The target was the CPXCG motif-containing cysteine-rich protein.

Target sequence: MSEPERFVDIACPYCGEWITLALDLTGGDQHYIEDCQVCCKPISVGVQWDEQGEAQVRARGQNDA

Starting antibody Fv, numbered sequentially along each chain: VH: QVELVQSGAEVKKPGESLKISCKGSGYTFTEYIIGWVRQAPGKGLEWMGEIDVFDSKTEYSPSFQGQVTISADKSISTAYLQWSSLKASDTAMYYCARLGLSYGGGSYWGQGTLVTVSS VL: DIALTQPASVSGSPGQSITISCTGTSSDVGMYVFVSWYQQHPGKAPKLMIHENSYRKTGVSNRFSGSKSGNTASLTISGLQAEDEADYYCSSRVRRRNYIVFGGGTKLTVL

In silico complex, binder last:
Amino acid sequence: MSEPERFVDIACPYCGEWITLALDLTGGDQHYIEDCQVCCKPISVGVQWDEQGEAQVRARGQNDA
Amino acid sequence: QVELVQSGAEVKKPGESLKISCKGSGYTFTEYIIGWVRQAPGKGLEWMGEIDVFDSKTEYSPSFQGQVTISADKSISTAYLQWSSLKASDTAMYYCARLGLSYGGGSYWGQGTLVTVSS
Amino acid sequence: DIALTQPASVSGSPGQSITISCTGTSSDVGMYVFVSWYQQHPGKAPKLMIHENSYRKTGVSNRFSGSKSGNTASLTISGLQAEDEADYYCSSRVRRRNYIVFGGGTKLTVL
């Protein structure tokens, strides 16, 4: 059977507009670049799975630590 | 062992200030959100607001905006909920919880702090 | 500003299955929103049972299951036992808003 797809809404760190990300449930912890669909700037996306299996998603701009 | 330990029960009078605490241990405190939840006697759960400890960004329920202040001290892994002027209607149990960033799942809860405000 | 609607009470006999509903709008229960369920015994802090609609928290009995259809989330407890008597709350982070909403709660009585 197909794996369930997960979605998360984040606010773009540059323009503040909401965007929806589809999470890859098969990859574990991830870091990737997603261009904002509104302002086109590159968002650094971090996905971590905690000890309970919950996704923790952070979005940062290029200058954020 | 993830644990959230809250400060003890409080008995206060209307108009007094109060700051209650929630100390996290067993995990990296700065990687998670701490939320505050009110439960008035015999009533349900109400989300009051939260702090993302990573960047100290706070969010408040519209019902509590301007009513309370949420803060954290990263150096002692402690979050706070505070009132500048208590009302009798603030009588309730207050919980802190570690909340998920995306979906708000509260995987760990403090034991609760009972606040009684009476004249 | 948006409340999740739960029945005030439900009841069942030991060994039966019961279902608690949680209804909202598309913004607080809909397709892109993920619901959590909590159990609360008297005098105790809430305990997370289900997160992300259907995923049981580690250590939660498989008698508890969650599902969602349309704008209604459901918690089903099979093989009902006396210790299941408690208050149950649904919650979600409202879509594209920075706040969490709880349902009004459901008191489960085991007869």

All structures and binding outcomes below were predicted, and none was measured.

## Light-chain N98->T

The light-chain N98->T mutant scored below the starting design, which remained the template. N98, in CDR-L3, had rested against target W18. The shorter, branched threonine may have fitted the indole ring less well, but the mutant could not be placed reliably on the target, so its contacts were unknown.

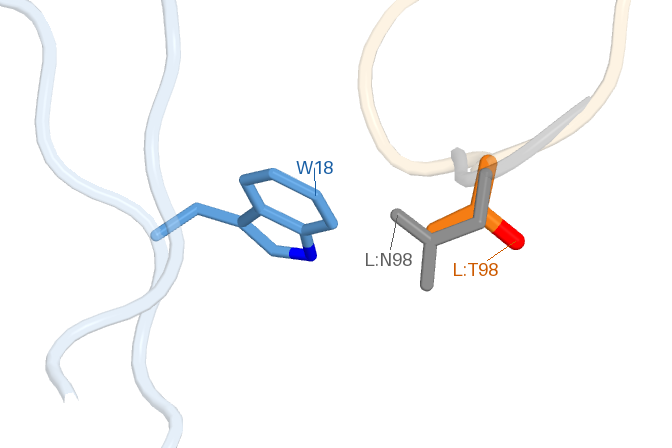
Light-chain N98->T overlaid on the template pose near target W18, with the old side chain in gray, the new one in orange and the target in blue. These views use one predicted model apiece and draw its polar contacts as dashes; the discussion ignores those that don't recur across predictions.

## Light-chain F34->Y

Light-chain F34->Y was a predicted gain and became the template. Both rings lay against target R6 from CDR-L1, but tyrosine added a hydrogen bond to the backbone of target F7. Its hydroxyl probably supplied the benefit, anchoring the ring without sacrificing packing. Elsewhere, heavy-chain Y103 gained packing with target R6 and light-chain R95 with target D9, while heavy-chain R98 lost its salt bridge to target D50.

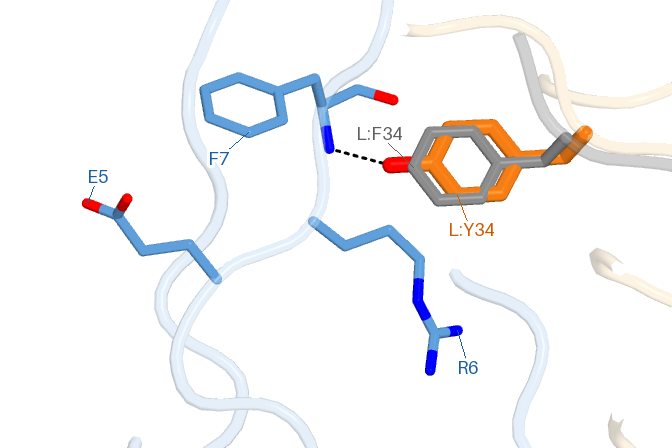
Light-chain F34->Y with target E5, R6 and F7.

## Heavy-chain G100->Y

Heavy-chain G100->Y underperformed the template in silico and was dropped. The CDR-H3 glycine had only grazed target E54 and Q56, whereas tyrosine hydrogen-bonded to target D50 and E54 and packed against both, along with A55 and Q56. Neighboring contacts shifted both ways: heavy-chain R98 regained target D50, for example, but heavy-chain Y32 and L101 lost their packing on target Q56. The ring may have made its contacts at the expense of a better existing fit.

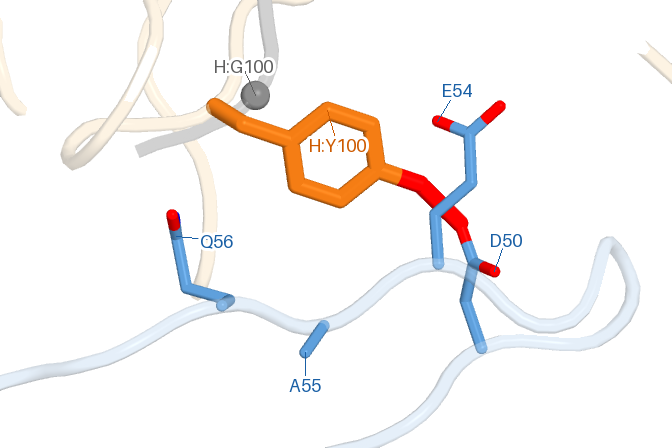
Heavy-chain G100->Y with target D50, E54, A55 and Q56.

## Heavy-chain G104->H

With heavy-chain G104->H, the antibody was far less likely to bind, by the model, and glycine was kept. G104 had made only slight contact with target E54, and the mutant yielded no dependable complex. CDR-H3 may have lacked room for an imidazole ring here, or needed a backbone conformation that glycine adopts most easily.

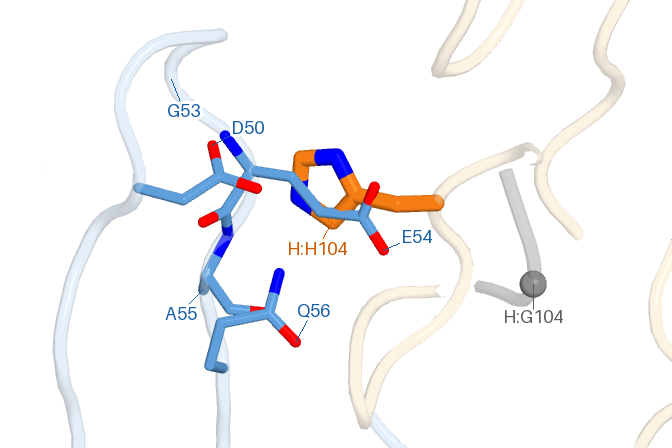
Heavy-chain G104->H overlaid on the template pose, with target D50, G53, E54, A55 and Q56.

## Heavy-chain Y103->G

Heavy-chain Y103->G was predicted to be damaging and was not retained. The CDR-H3 tyrosine had packed against target R6 and E54 and hydrogen-bonded to the backbone of target F7. Glycine scarcely reached R6 and E54, and the bond from heavy-chain S102 to the backbone of target A55 also disappeared. Lost packing, extra flexibility in an already glycine-rich loop, or both could have been responsible.

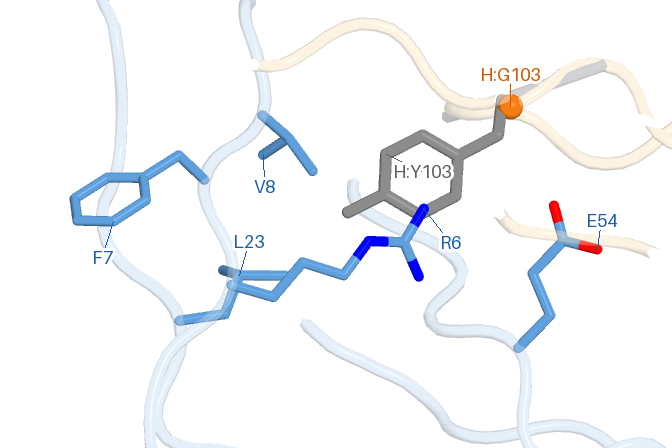
Heavy-chain Y103->G with target R6, F7, V8, L23 and E54.

## Heavy-chain Y103->T

The heavy-chain Y103->T mutant scored about level with the template, which kept its tyrosine. Threonine gave up the ring's contacts and only brushed target E54. Among other shifts, light-chain Y32 and Y34 gained packing with target T20 and F7, respectively, and heavy-chain R98 recovered its salt bridge to target D50. The ring therefore seemed dispensable, perhaps because these contacts compensated or because threonine restrained the loop more than glycine did.

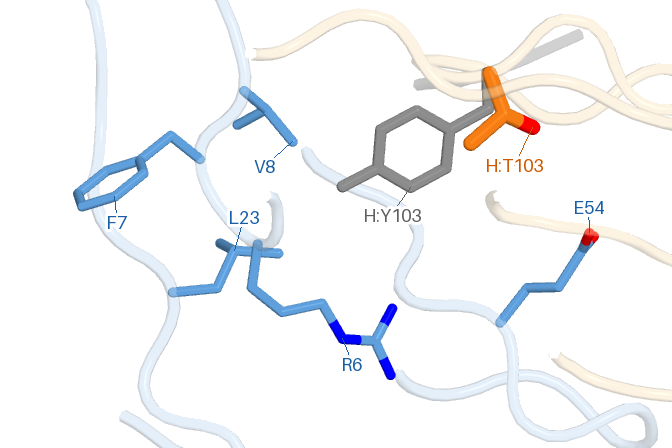
Heavy-chain Y103->T with target R6, F7, V8, L23 and E54.

## Heavy-chain G105->L

Heavy-chain G105->L brought a large predicted loss and was discarded. Like the preceding glycine, G105 had lain just within reach of target E54, and no reliable binding mode emerged once it was replaced. So little direct contact suggested a structural role, with leucine either crowding the interface or distorting CDR-H3.

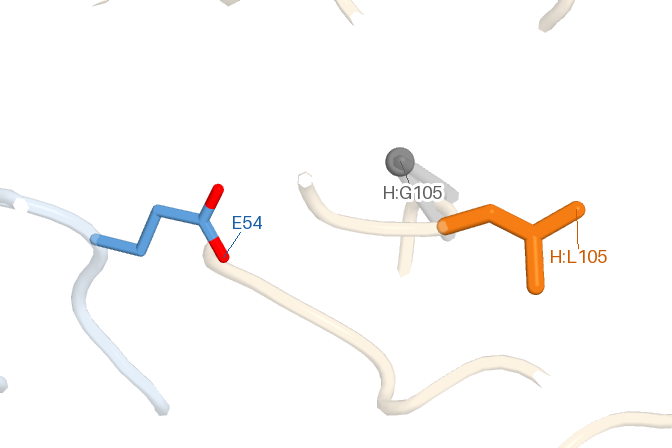
Heavy-chain G105->L overlaid on the template pose, with target E54.

## Heavy-chain D52->E

Heavy-chain D52->E was predicted to be tolerated, leaving the template unchanged. The CDR-H2 aspartate had formed a salt bridge with target R58. Glutamate, with the same charge on a longer side chain, found no consistent partner, and heavy-chain F54 also lost its packing against R58. These losses did not explain the neutral result, unless this patch contributed little.

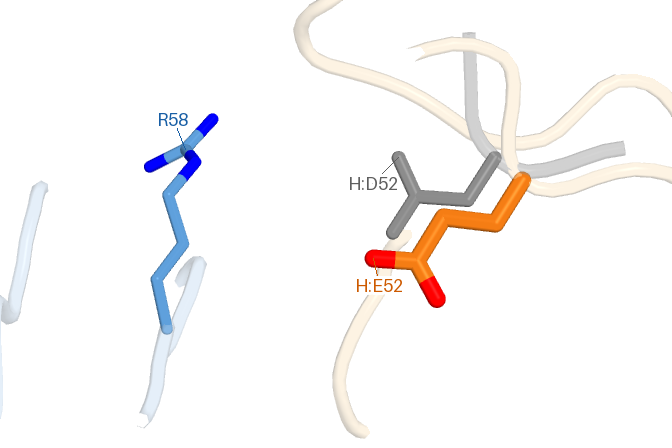
Heavy-chain D52->E with target R58.

## Light-chain Y55->R

Light-chain Y55->R outperformed the template in silico and was carried forward alongside light-chain F34->Y. The CDR-L2 tyrosine had hydrogen-bonded to target R6, whereas arginine lay against target G53 and bonded to its backbone. A long, positive hydrogen-bond donor plausibly suited this stretch, which carries the acidic target residues D50, E51 and E54. Light-chain H51 also gained a hydrogen bond to E54, and heavy-chain R98 regained its salt bridge to D50. Heavy-chain S102 exchanged its bond to the backbone of target A55 for packing against target V8.

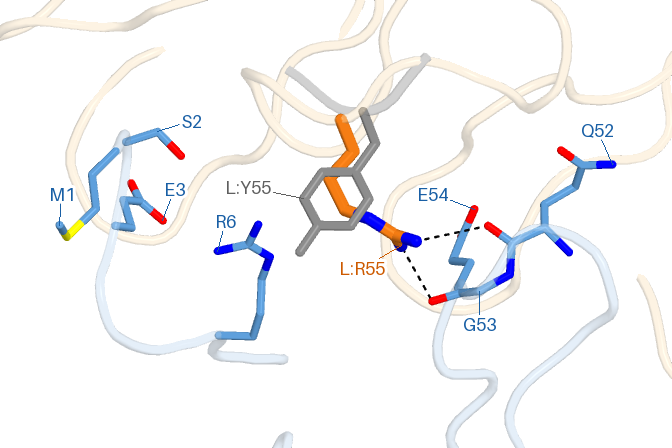
Light-chain Y55->R with nearby target residues, including R6, Q52, G53 and E54.

## Light-chain T58->L

Light-chain T58->L produced no clear predicted change and was not adopted. The CDR-L2 threonine had hydrogen-bonded to target Q52 through both its backbone and its side chain. Leucine kept the backbone bond and replaced the other with packing, which suggested that the hydroxyl was not essential.

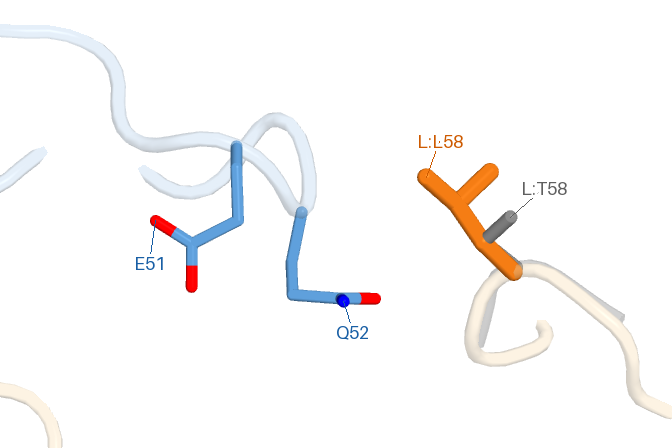
Light-chain T58->L with target E51 and Q52.

## Heavy-chain S102->I

Heavy-chain S102->I was predicted to be advantageous and joined the two light-chain substitutions in the template. Serine had contacted target V8, while isoleucine reached from CDR-H3 to both V8 and V57. These strand valines offered a nonpolar surface that a branched hydrocarbon probably covered better than a small polar side chain. Next to it, heavy-chain Y103 traded its contacts with target F7 for a hydrogen bond to target R6 and packing against V8. Light-chain R95 lost its hydrogen bond to target T20.

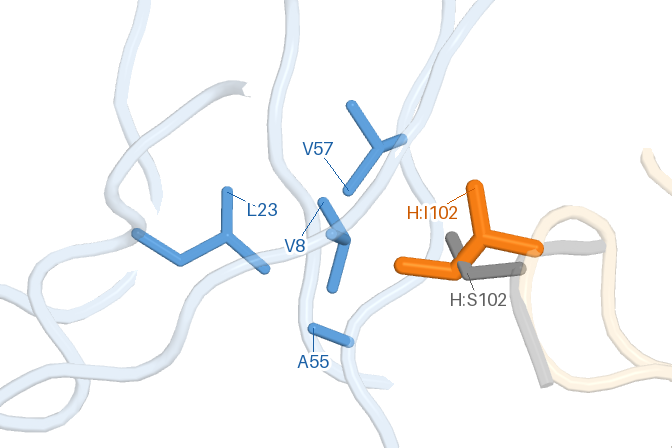
Heavy-chain S102->I with target V8, L23, A55 and V57.

## Light-chain Y34->D

The light-chain Y34->D mutant scored far below the template and was set aside. Aspartate formed a salt bridge with target R6, but lost the tyrosine's packing against that residue and its hydrogen bond to the backbone of target F7. Packing also disappeared between light-chain Y32 and target F7, light-chain R55 and target G53, and heavy-chain Y103 and target E54, although some formed elsewhere. Complementary charge appeared to be a poor substitute for an aromatic ring bearing a hydroxyl.

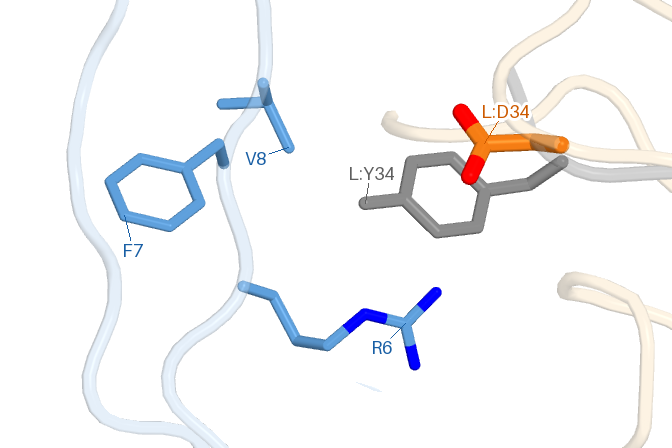
Light-chain Y34->D with target R6, F7 and V8.

## Light-chain K57->R

After light-chain K57->R, the antibody was about as likely to bind as before, by the model, and lysine stayed. Both side chains rested against target Q52 from CDR-L2. Arginine added a hydrogen bond to it, and light-chain R96 gained one to the backbone of target W18. The new bonds may have offered little over the bonds to water that they would replace.

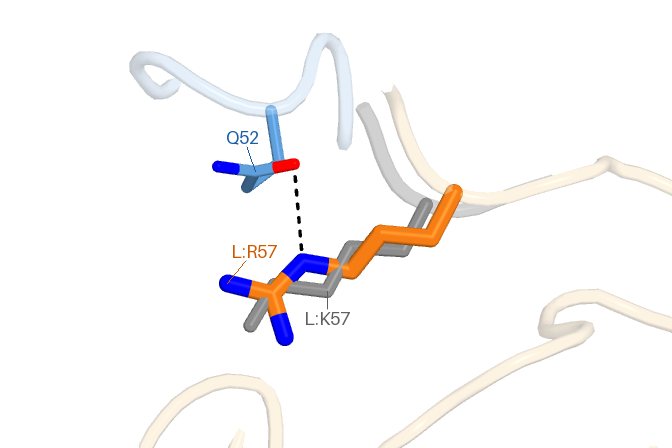
Light-chain K57->R with target Q52.

## Light-chain T58->N

Light-chain T58->N roughly matched the template in silico and was not carried forward. Asparagine lost the threonine's side-chain bond to target Q52, but packed against that residue and bonded to the backbone of target E51. Threonine, leucine and asparagine all bonded to Q52 through their own backbone, which may explain why this position accepted such different side chains.

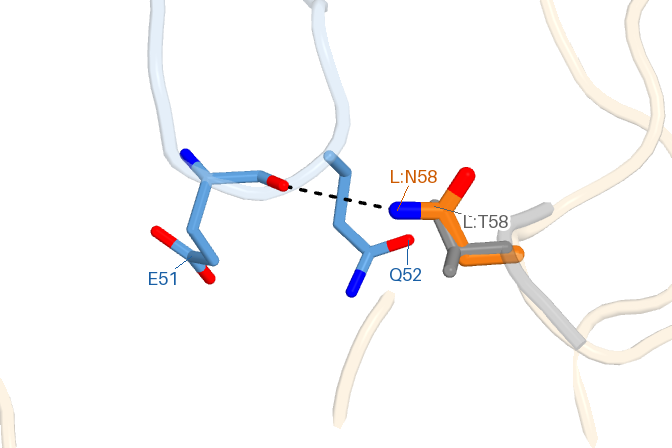
Light-chain T58->N with target E51 and Q52.

## Light-chain R97->Y

Light-chain R97->Y was predicted to be severely damaging, so the template kept arginine. R97, in CDR-L3, had only skimmed target W18, and tyrosine made no stable target contact, a local change too small to explain the result. However, heavy-chain Y103 lost its hydrogen bond to target R6 and its packing against target R6 and E54. The substitution may have shifted how the antibody sat, or removed a positive charge useful against this acidic target.

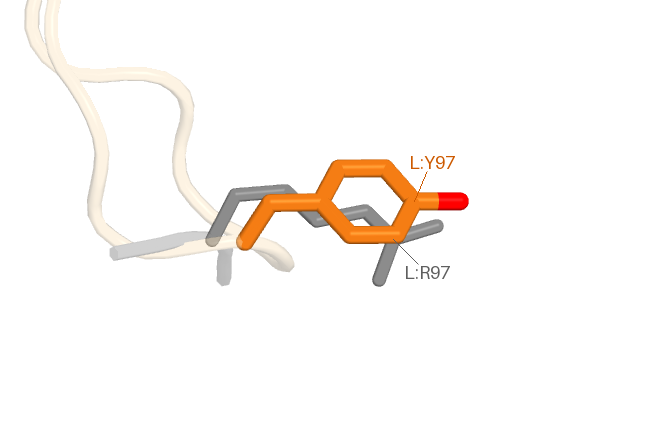
Light-chain R97->Y with the template overlaid on the mutant pose and no target residue near enough to be drawn.

## Light-chain R95->K

Light-chain R95->K gave a predicted loss and was dropped. The CDR-L3 arginine had both packed against target D9 and formed a salt bridge with it, whereas lysine hardly reached it. Because the charge was conserved, the difference probably lay in arginine's longer reach and its flat guanidinium group, which pairs well with a carboxylate.

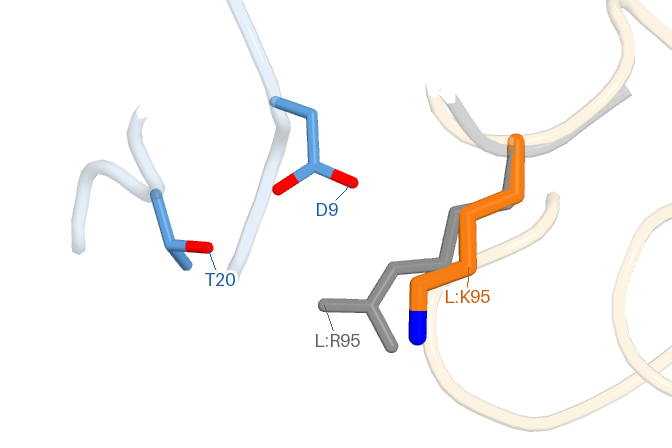
Light-chain R95->K with target D9 and T20.

## Light-chain R97->K

Light-chain R97->K was predicted to be tolerated, and the template stayed as it was. Lysine, like arginine, made only marginal contact with target W18. Set beside the tyrosine mutant, this suggested that a flexible, positively charged side chain mattered more here than any particular contact.

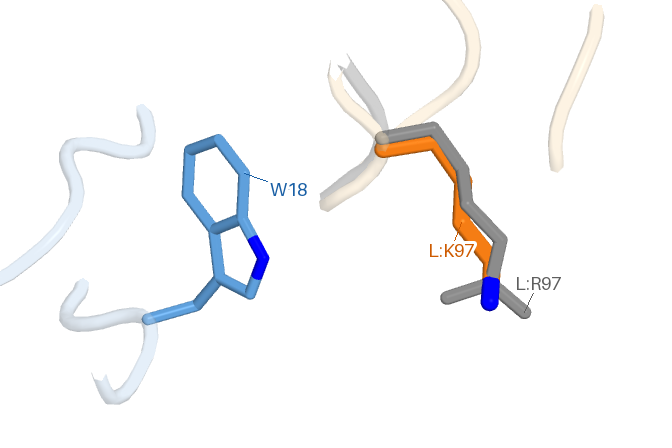
Light-chain R97->K with target W18.

## Final design and target preferences

The best design combined light-chain F34->Y + light-chain Y55->R + heavy-chain S102->I. It scored far above the starting design, and its interface was predicted with moderate confidence.

Final sequence: VH: QVELVQSGAEVKKPGESLKISCKGSGYTFTEYIIGWVRQAPGKGLEWMGEIDVFDSKTEYSPSFQGQVTISADKSISTAYLQWSSLKASDTAMYYCARLGLIYGGGSYWGQGTLVTVSS VL: DIALTQPASVSGSPGQSITISCTGTSSDVGMYVYVSWYQQHPGKAPKLMIHENSRRKTGVSNRFSGSKSGNTASLTISGLQAEDEADYYCSSRVRRRNYIVFGGGTKLTVL

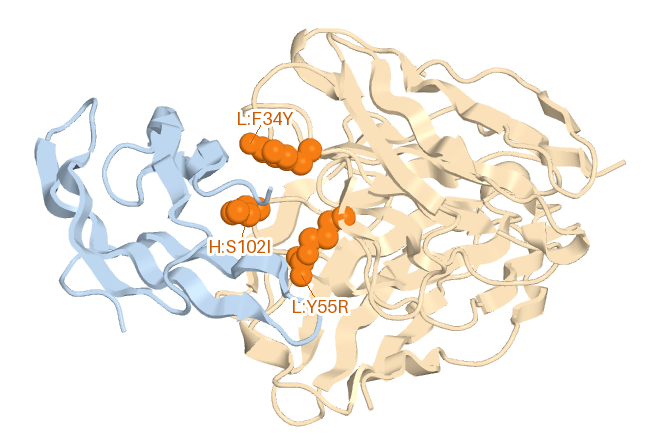
The final complex, with the target in pale blue, the antibody in pale orange and the side chains of light-chain F34->Y + light-chain Y55->R + heavy-chain S102->I as orange spheres.

Along the target's strands, the predictions favored tyrosine at light-chain 34, to cover target R6 and bond to the F7 backbone, and a branched nonpolar side chain at heavy-chain 102, against target V8 and V57. Near the target's acidic patches they favored basic residues: arginine at light-chain 55 for the backbone of target Q52 and G53, arginine rather than lysine at light-chain 95 for target D9, and either at light-chain 97. Asparagine was preferred to threonine at light-chain 98, beside target W18. Salt bridges from light-chain E52 to target R6, light-chain R96 to target D9, and heavy-chain R98 to target D50 and E51 also supported the modelled interface, though these positions were never varied.

There was latitude at light-chain 58, and for arginine at light-chain 57, glutamate at heavy-chain 52 and threonine at heavy-chain 103. The predictions disfavored bulky replacements for the glycines at heavy-chain 100, 104 and 105, glycine at heavy-chain 103, tyrosine at light-chain 97, and exchanging the ring at light-chain 34 for a salt bridge.